Designing a minibinder for an RNA polymerase sigma-70 region 4 domain protein

The surface this binder covers is mostly helical, with hydrophobic side chains set among polar and acidic ones. It belongs to an RNA polymerase sigma-70 region 4 domain-containing protein from Eubacteriales. Every structure here, and every gain, loss or draw, is a computed estimate rather than a measurement.

The target sequence: MSKSEFETVLSGLECVKRPVEDAVLRNLRLENLRGAITELDVQGQNLLSLRYSGELTMEEIGQIYGISRMAVSKRLKKLHEKLGSSVS

The starting binder, 74 residues long: SEVIELIREGKPPFKIIKLFKKASKATRKAILKEGVKIAKEQKSESIRKIVIALAMVASGDPLMEAKALKQLAN

Substitutions are always in the binder, and each trial builds on, and is compared with, the best design so far.

Q: In the binder's third helix, Lys33 forms a salt bridge with target Glu60; in its fourth, Met56 grazes target Asn46 and Ser49. What is K33Y/M56Y likely to do to binding?

A: Likely diminish it. No reliable complex emerges. Tyrosine cannot supply lysine's charge, and a ring at 56 may crowd the interface.

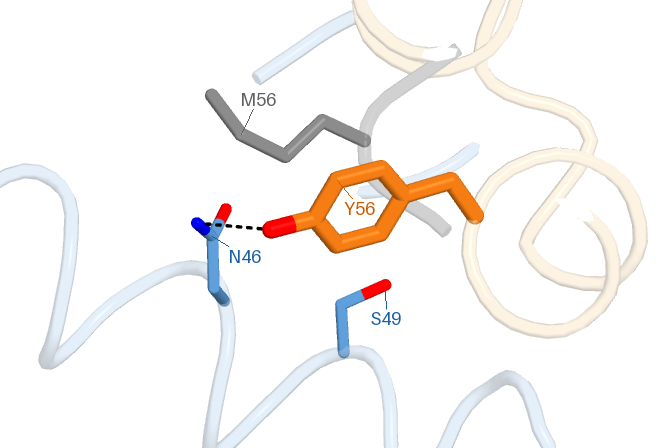
M56Y beside target Asn46 and Ser49, with the old side chain gray, the new one orange and target residues blue. Here and below, any dashes link polar atoms that lie close in one sampled model; the text goes by what most predictions agree on, which may be fewer bonds.

Q: Binder Val36 rests on target Leu56, Glu60 and Ile64, Val51 brushes that isoleucine, and Gln71, in the fifth helix, hydrogen-bonds to target Asn46. Would you expect V36R/V51I/Q71G to help engagement?

A: No, it should hinder engagement. The binder's placement becomes uncertain. Arginine may be too long for valine's niche, and glycine gives up a side-chain hydrogen bond.

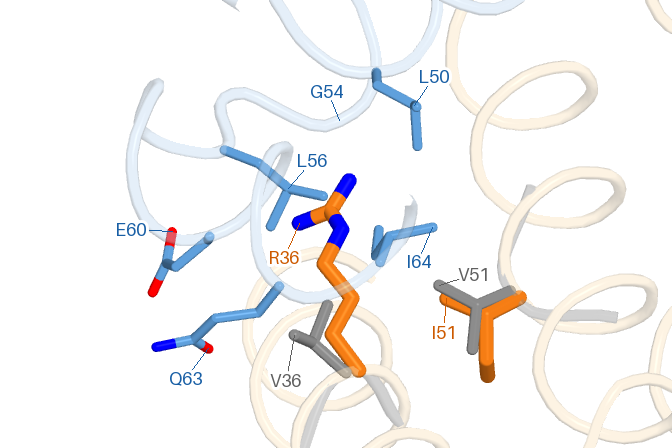
V36R/V51I on the earlier pose, near target Leu56, Glu60 and Ile64.

Q: Binder Lys43, in a loop, has no lasting target contact, while Ala58, in the fourth helix, touches target Ser53. Does K43Q/A58M weaken or strengthen the predicted association?

A: It strengthens it greatly, and both substitutions are kept. Met58 still meets target Ser53, and Gln43 stays free. Binder Leu32 gains target Leu56 and Val51 settles against target Ile64, while Ser59 releases target Met1. Methionine may fill the space better, but the contacts do not clearly explain so large a gain.

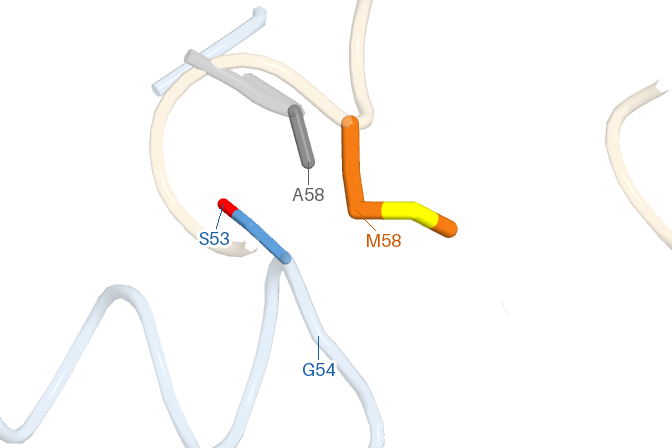
A58M beside target Ser53 and Gly54.

Q: Binder Arg48 lies against target Ile64 and Tyr65, Val51 also meets that isoleucine, and loop residue Asp61 skims target Met1. With R48W/V51L/D61K, which direction would binding move?

A: Sharply downward, most likely. No dependable pose is found. Tryptophan and leucine may overfill this patch, and the charge reversal at 61 could contribute.

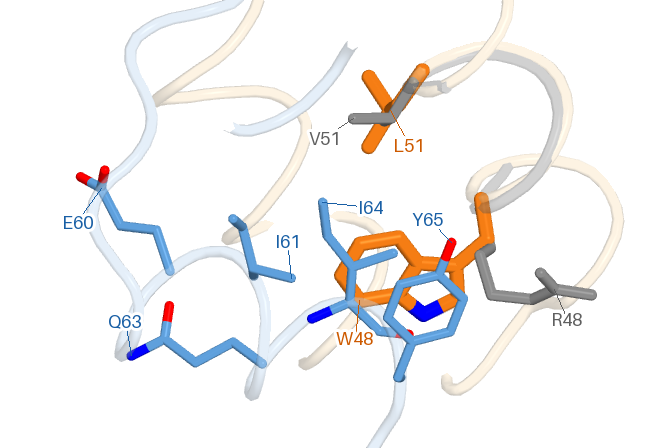
R48W/V51L on the earlier pose, near target Ile64 and Tyr65.

Q: Binder Val36 covers target Leu56, Glu60 and Ile64, Ala55 touches target Leu50, and Asp61 just reaches target Met1. Can you predict the consequence of V36K/A55N/D61E for engagement?

A: Probably much weaker engagement. The complex cannot be placed with confidence. Lysine and asparagine would bring polar groups against target leucines, a plausible cost.

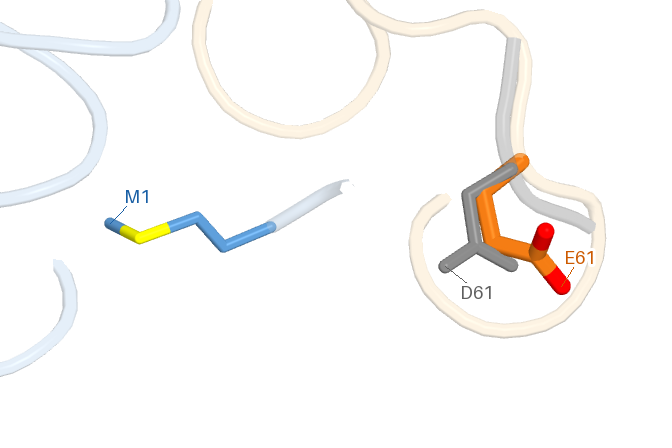
D61E on the earlier pose, near target Met1.

Q: Along the third helix, binder Lys29 and Lys33 form salt bridges with target Glu55 and Glu60, respectively. What is K29L/K33Q likely to do to binding?

A: Likely diminish it greatly. No convincing pose remains. Both replacements are neutral, which suggests that positive charge facing these glutamates helps position the helix.

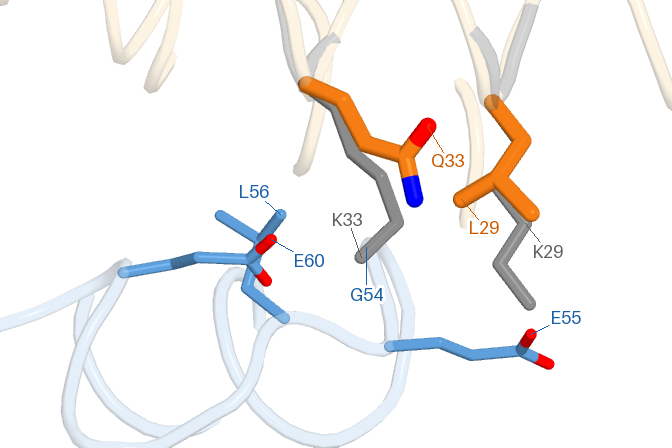
K29L/K33Q on the earlier pose, near target Glu55 and Glu60.

Q: Binder Leu32 sits against target Gly54 and Leu56, and Ala55 against target Leu50. Would you expect L32I/A55I to help engagement?

A: No, it should hinder it badly. The binder finds no reliable placement. Both sites remain hydrophobic, so shape is the likely problem: isoleucine branches close to the backbone and is much larger than alanine.

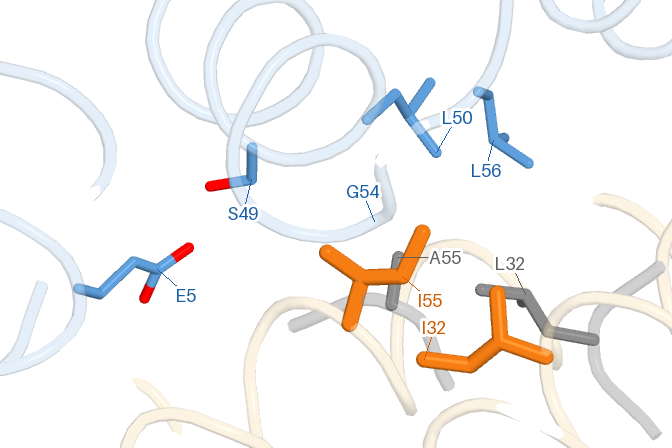
L32I/A55I near target Leu50, Gly54 and Leu56.

Q: Binder Val36 contacts target Leu56, Glu60 and Ile64, Lys40 leans on target Gln63, and Lys67 hydrogen-bonds to target Gln45. Does V36K/K40N/K67Y weaken or strengthen the predicted association?

A: It weakens it greatly, leaving no trustworthy pose. Long, charged residues at 36 keep accompanying losses, although never as the only substitution.

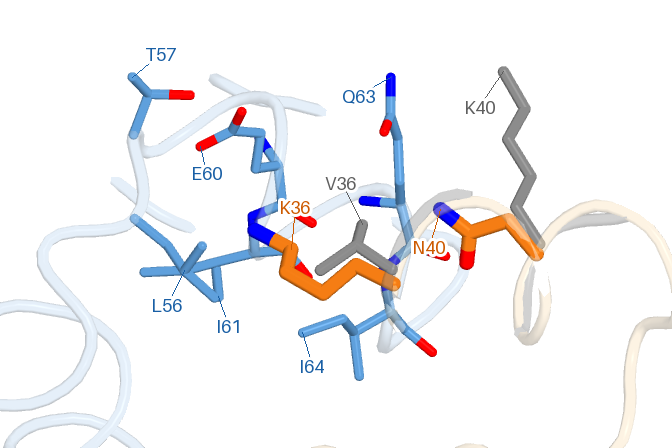
V36K/K40N on the earlier pose, near target Leu56, Glu60, Gln63 and Ile64.

Q: Binder Gly10 is in a loop without steady target contact, while Lys67 and Gln71 hydrogen-bond to target Gln45 and Asn46, respectively. With G10E/K67L/Q71R, which direction would binding move?

A: Far downward, most likely. Arg71 touches target Val42 and hydrogen-bonds to Gln45 and Asn46, while binder Glu10 and Leu67 make no lasting contact. These contacts do not explain the drop; replacing a loop glycine might strain the binder's own fold.

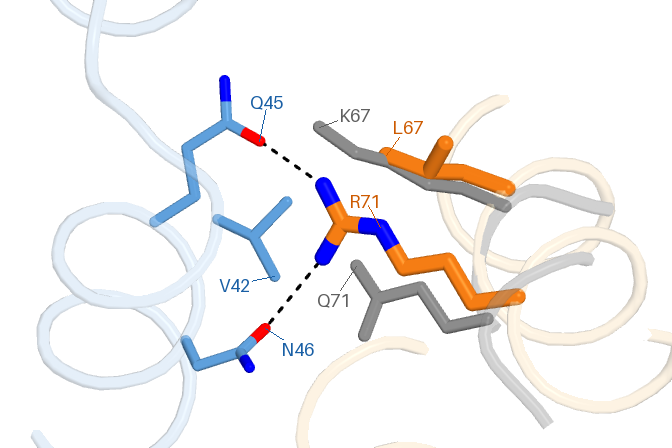
K67L/Q71R near target Val42, Gln45 and Asn46.

Q: Binder Ala23 in a loop, Ala39 in the third helix and Asn74 at the chain's end all lack steady target contacts. Can you predict the consequence of A23L/A39V/N74Q?

A: Probably stronger engagement, and all three are carried forward. Val39 reaches target Ile64 as binder Val51 leaves it, while Leu23 and Gln74 stay free. Binder Lys25 also pairs with target Glu55. The new hydrophobic contact is a plausible cause, though it is not tested alone.

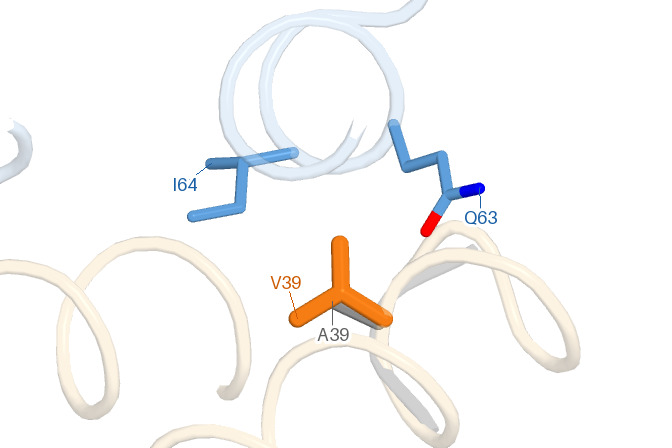
A39V beside target Gln63 and Ile64.

Q: Binder Lys33 pairs with target Glu60, Val36 nestles among target Leu56, Glu60, Gln63 and Ile64, and Lys40 touches that glutamine. What is K33R/V36H/K40L likely to do to binding?

A: Likely diminish it severely. The model settles on no firm pose. Arginine preserves the charge at 33, so suspicion falls more on histidine's polar ring in valine's niche, or on losing Lys40.

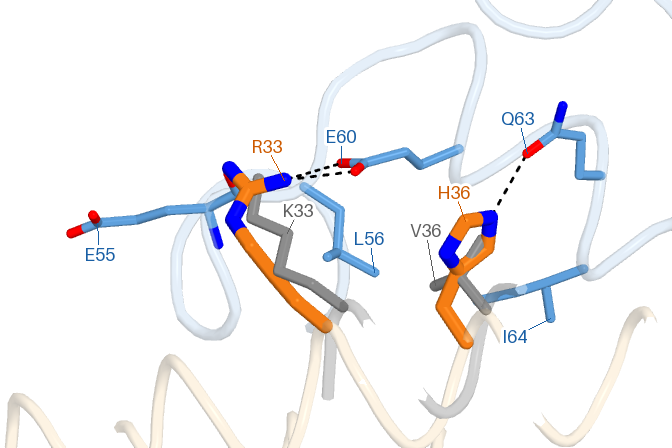
K33R/V36H near target Leu56, Glu60 and Ile64.

Q: Binder Met58 touches target Ser53, and Met64, in the fifth helix, only grazes target Met1 and Ser49. Would you expect M58L/M64A to help engagement?

A: No, predicted engagement is about the same, and neither substitution is kept. Leu58 spans target Ser53, Gly54 and Glu55, while Ala64 makes no steady contact. Leucine may stand in for methionine at 58, or a gain and a loss may cancel.

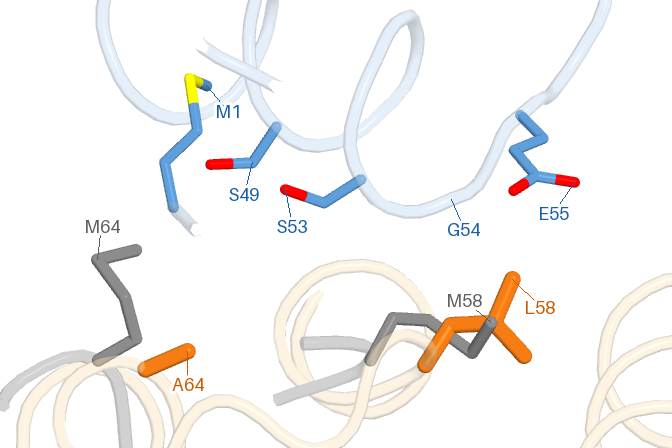
M58L/M64A near target Met1, Ser49, Ser53, Gly54 and Glu55.

Q: Binder Ile52, in the fourth helix, fits against target Asn46, Leu50 and Tyr65, and Asp61 hydrogen-bonds to the backbone of target Met1. Does I52L/D61E weaken or strengthen the predicted association?

A: It weakens it greatly, and the binder shifts. Leu52 meets target Ile64 and Tyr65 but leaves Asn46 and Leu50, while binder Glu61 has no steady partner. Even these conservative swaps change shape and reach, perhaps enough to spoil the fit.

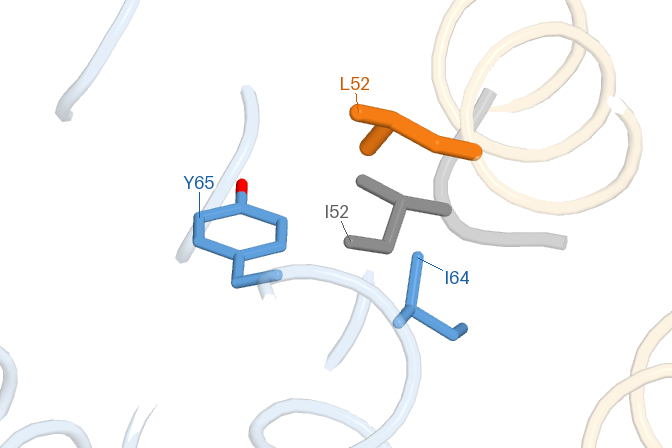
I52L near target Ile64 and Tyr65, with the old binder laid onto the new pose.

Q: Binder Lys33 pairs with target Glu60, Ile52 contacts target Asn46, Leu50 and Tyr65, and Gln71 hydrogen-bonds to that asparagine. With K33V/I52R/Q71M, which direction would binding move?

A: Steeply downward, most likely. No credible complex is obtained. Valine cannot make the salt bridge, and arginine would put a charge into a largely hydrophobic site.

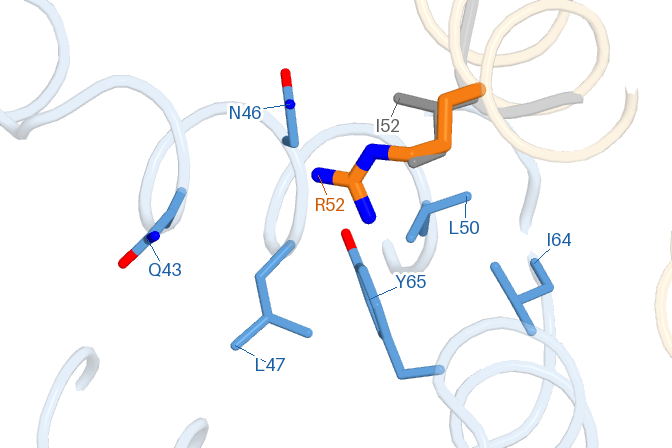
I52R on the earlier pose, near target Asn46, Leu50 and Tyr65.

Q: Binder Pro12, in a loop, has no steady target contact, Met56 skims target Asn46 and Ser49, and Lys67 now only brushes target Gln45. Can you predict the consequence of P12N/M56G/K67L?

A: Probably stronger engagement, and all three are kept. The backbones of binder Ala55, Gly56 and Ser59 hydrogen-bond to target Ser53. Binder Leu67 rests on target Gln45 and Asn12 stays free, while Lys25 loses its salt bridge. Removing the side chain at 56 may let the helix approach more closely, consistent with the earlier loss involving tyrosine there. K67L also appeared in a losing variant, so its own effect is unclear.

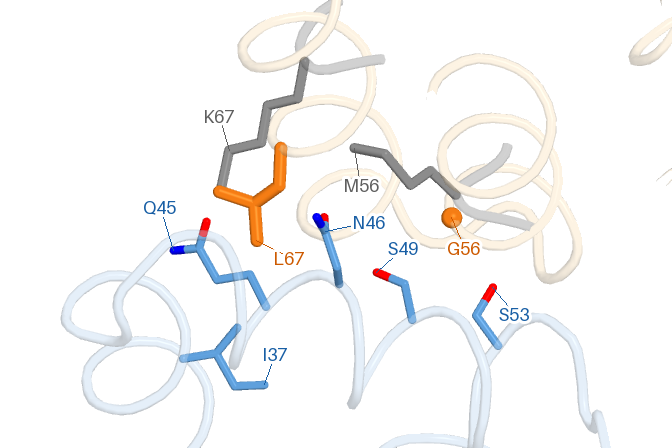
M56G/K67L near target Gln45, Asn46, Ser49 and Ser53.

Q: Binder Gln43 now hydrogen-bonds to the backbone of target Gln63, Met58 lies on target Gly54, and Leu67 on target Gln45. What is Q43G/M58A/L67P likely to do to binding?

A: Likely diminish it greatly. Gly43 loses the hydrogen bond, and Ala58 only skims target Ser53. Pro67 touches target Val42 and Gln45, but proline lacks a backbone amide hydrogen and may distort the fifth helix.

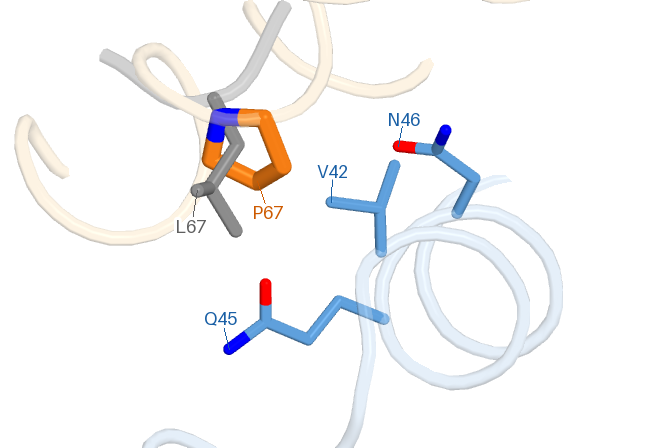
L67P near target Val42, Gln45 and Asn46, with the old binder laid onto the new pose.

Q: Binder Ile52 contacts target Asn46, Leu50 and Tyr65, while Asp61 now touches target Ser2 and Phe6 and forms a salt bridge with Arg34. Would you expect I52K/D61E to help engagement?

A: No, it should hinder it badly. The pose shifts, Lys52 meets target Ile64 instead, and binder Glu61 loses aspartate's partners. Lysine probably suits this hydrophobic site poorly, but D61E also accompanied I52L and could underlie both losses.

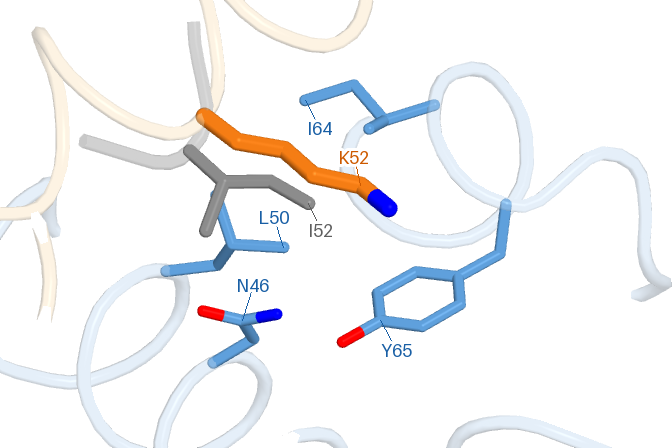
I52K near target Asn46, Leu50, Ile64 and Tyr65.

Q: Binder Lys33 lies along target Leu56 and pairs with Glu60. Binder Ala55 touches target Leu50 and bonds through its backbone to Ser53, and binder Met58 covers target Gly54. Does K33Y/A55G/M58S weaken or strengthen the predicted association?

A: It weakens it greatly. Tyr33 keeps the packing without the salt bridge, Gly55 makes backbone hydrogen bonds but loses target Leu50, and Ser58 hardly reaches the target. Lost charge and lost hydrophobic surface may both matter.

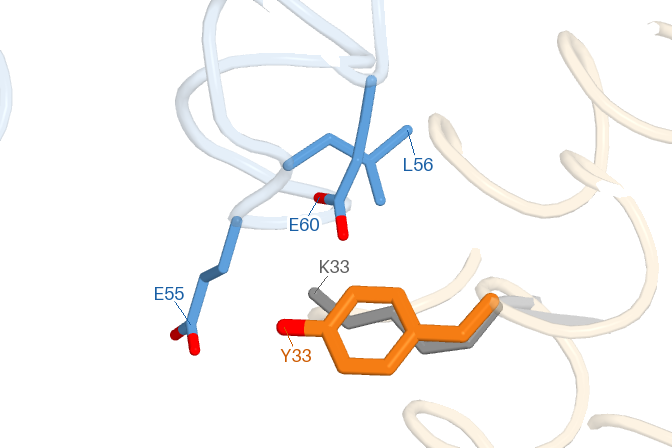
K33Y near target Glu55, Leu56 and Glu60.

Q: Binder Gln43 bonds to the backbone of target Gln63. In the binder's fifth helix, Leu63 sits among target Phe6, Arg34, Ile37 and Thr38, and Gln71 grazes target Val42 and Asn46. With Q43G/L63E/Q71K, which direction would binding move?

A: Far downward, most likely. Lys71 hydrogen-bonds to target Gln45, but binder Gly43 and Glu63 lose their contacts, and Ser59 releases target Ser53. Despite the nearby arginine, the site facing 63 seems to prefer a hydrophobic side chain.

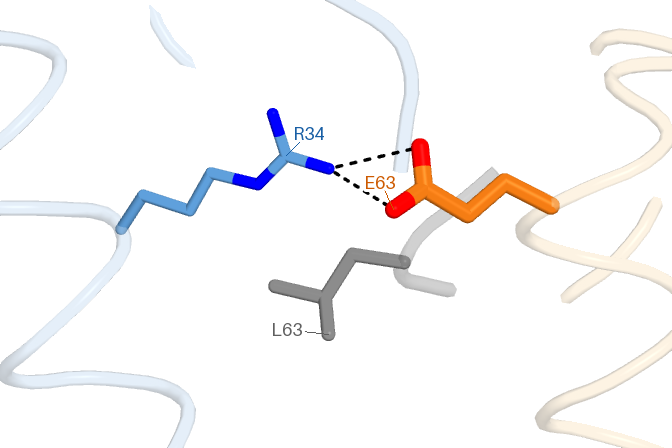
L63E near target Arg34, with the old binder laid onto the new pose.

The best design overall carries P12N/A23L/A39V/K43Q/M56G/A58M/K67L/N74Q. Its predicted binding is far better than that of the starting design, and its interface is modelled with confidence.

Its sequence: SEVIELIREGKNPFKIIKLFKKLSKATRKAILKEGVKIVKEQQSESIRKIVIALAGVMSGDPLMEALALKQLAQ

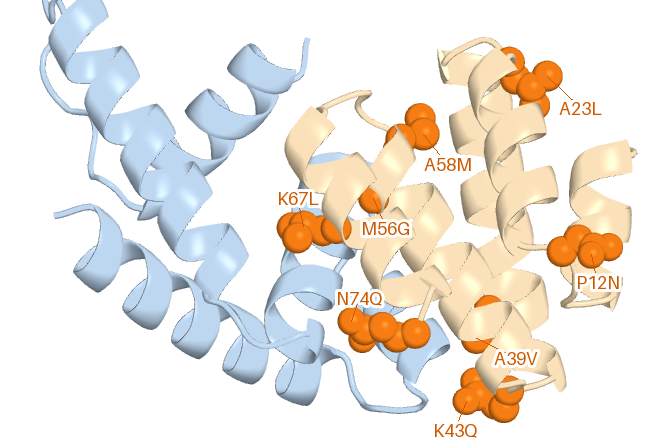
The final complex, with the target pale blue, the binder pale orange and side chains that differ from the start as orange spheres.

What does this target want? Since substitutions always came in groups, individual preferences remain inferences. The predictions favor a closely fitted hydrophobic center: binder Leu32, Val36 and Val39 over target Leu56 and Ile64, binder Ile52 and Ala55 over target Leu50, and binder Leu63 against target Phe6 and Ile37. They favor small residues at 55 and 56, where the binder's backbone meets target Ser53, and methionine or leucine at 58.

Around that center, they favor binder Lys29 and Lys33 facing target Glu55 and Glu60, binder Asp61 facing target Arg34, and binder Gln43 and Arg48 bonding to the backbone of target Gln63 and Ile64. They disfavor charged or bulky residues at 36 and 52, enlarging 55, neutralizing the paired lysines, lengthening Asp61, placing a charge at 63 and putting proline into the fifth helix.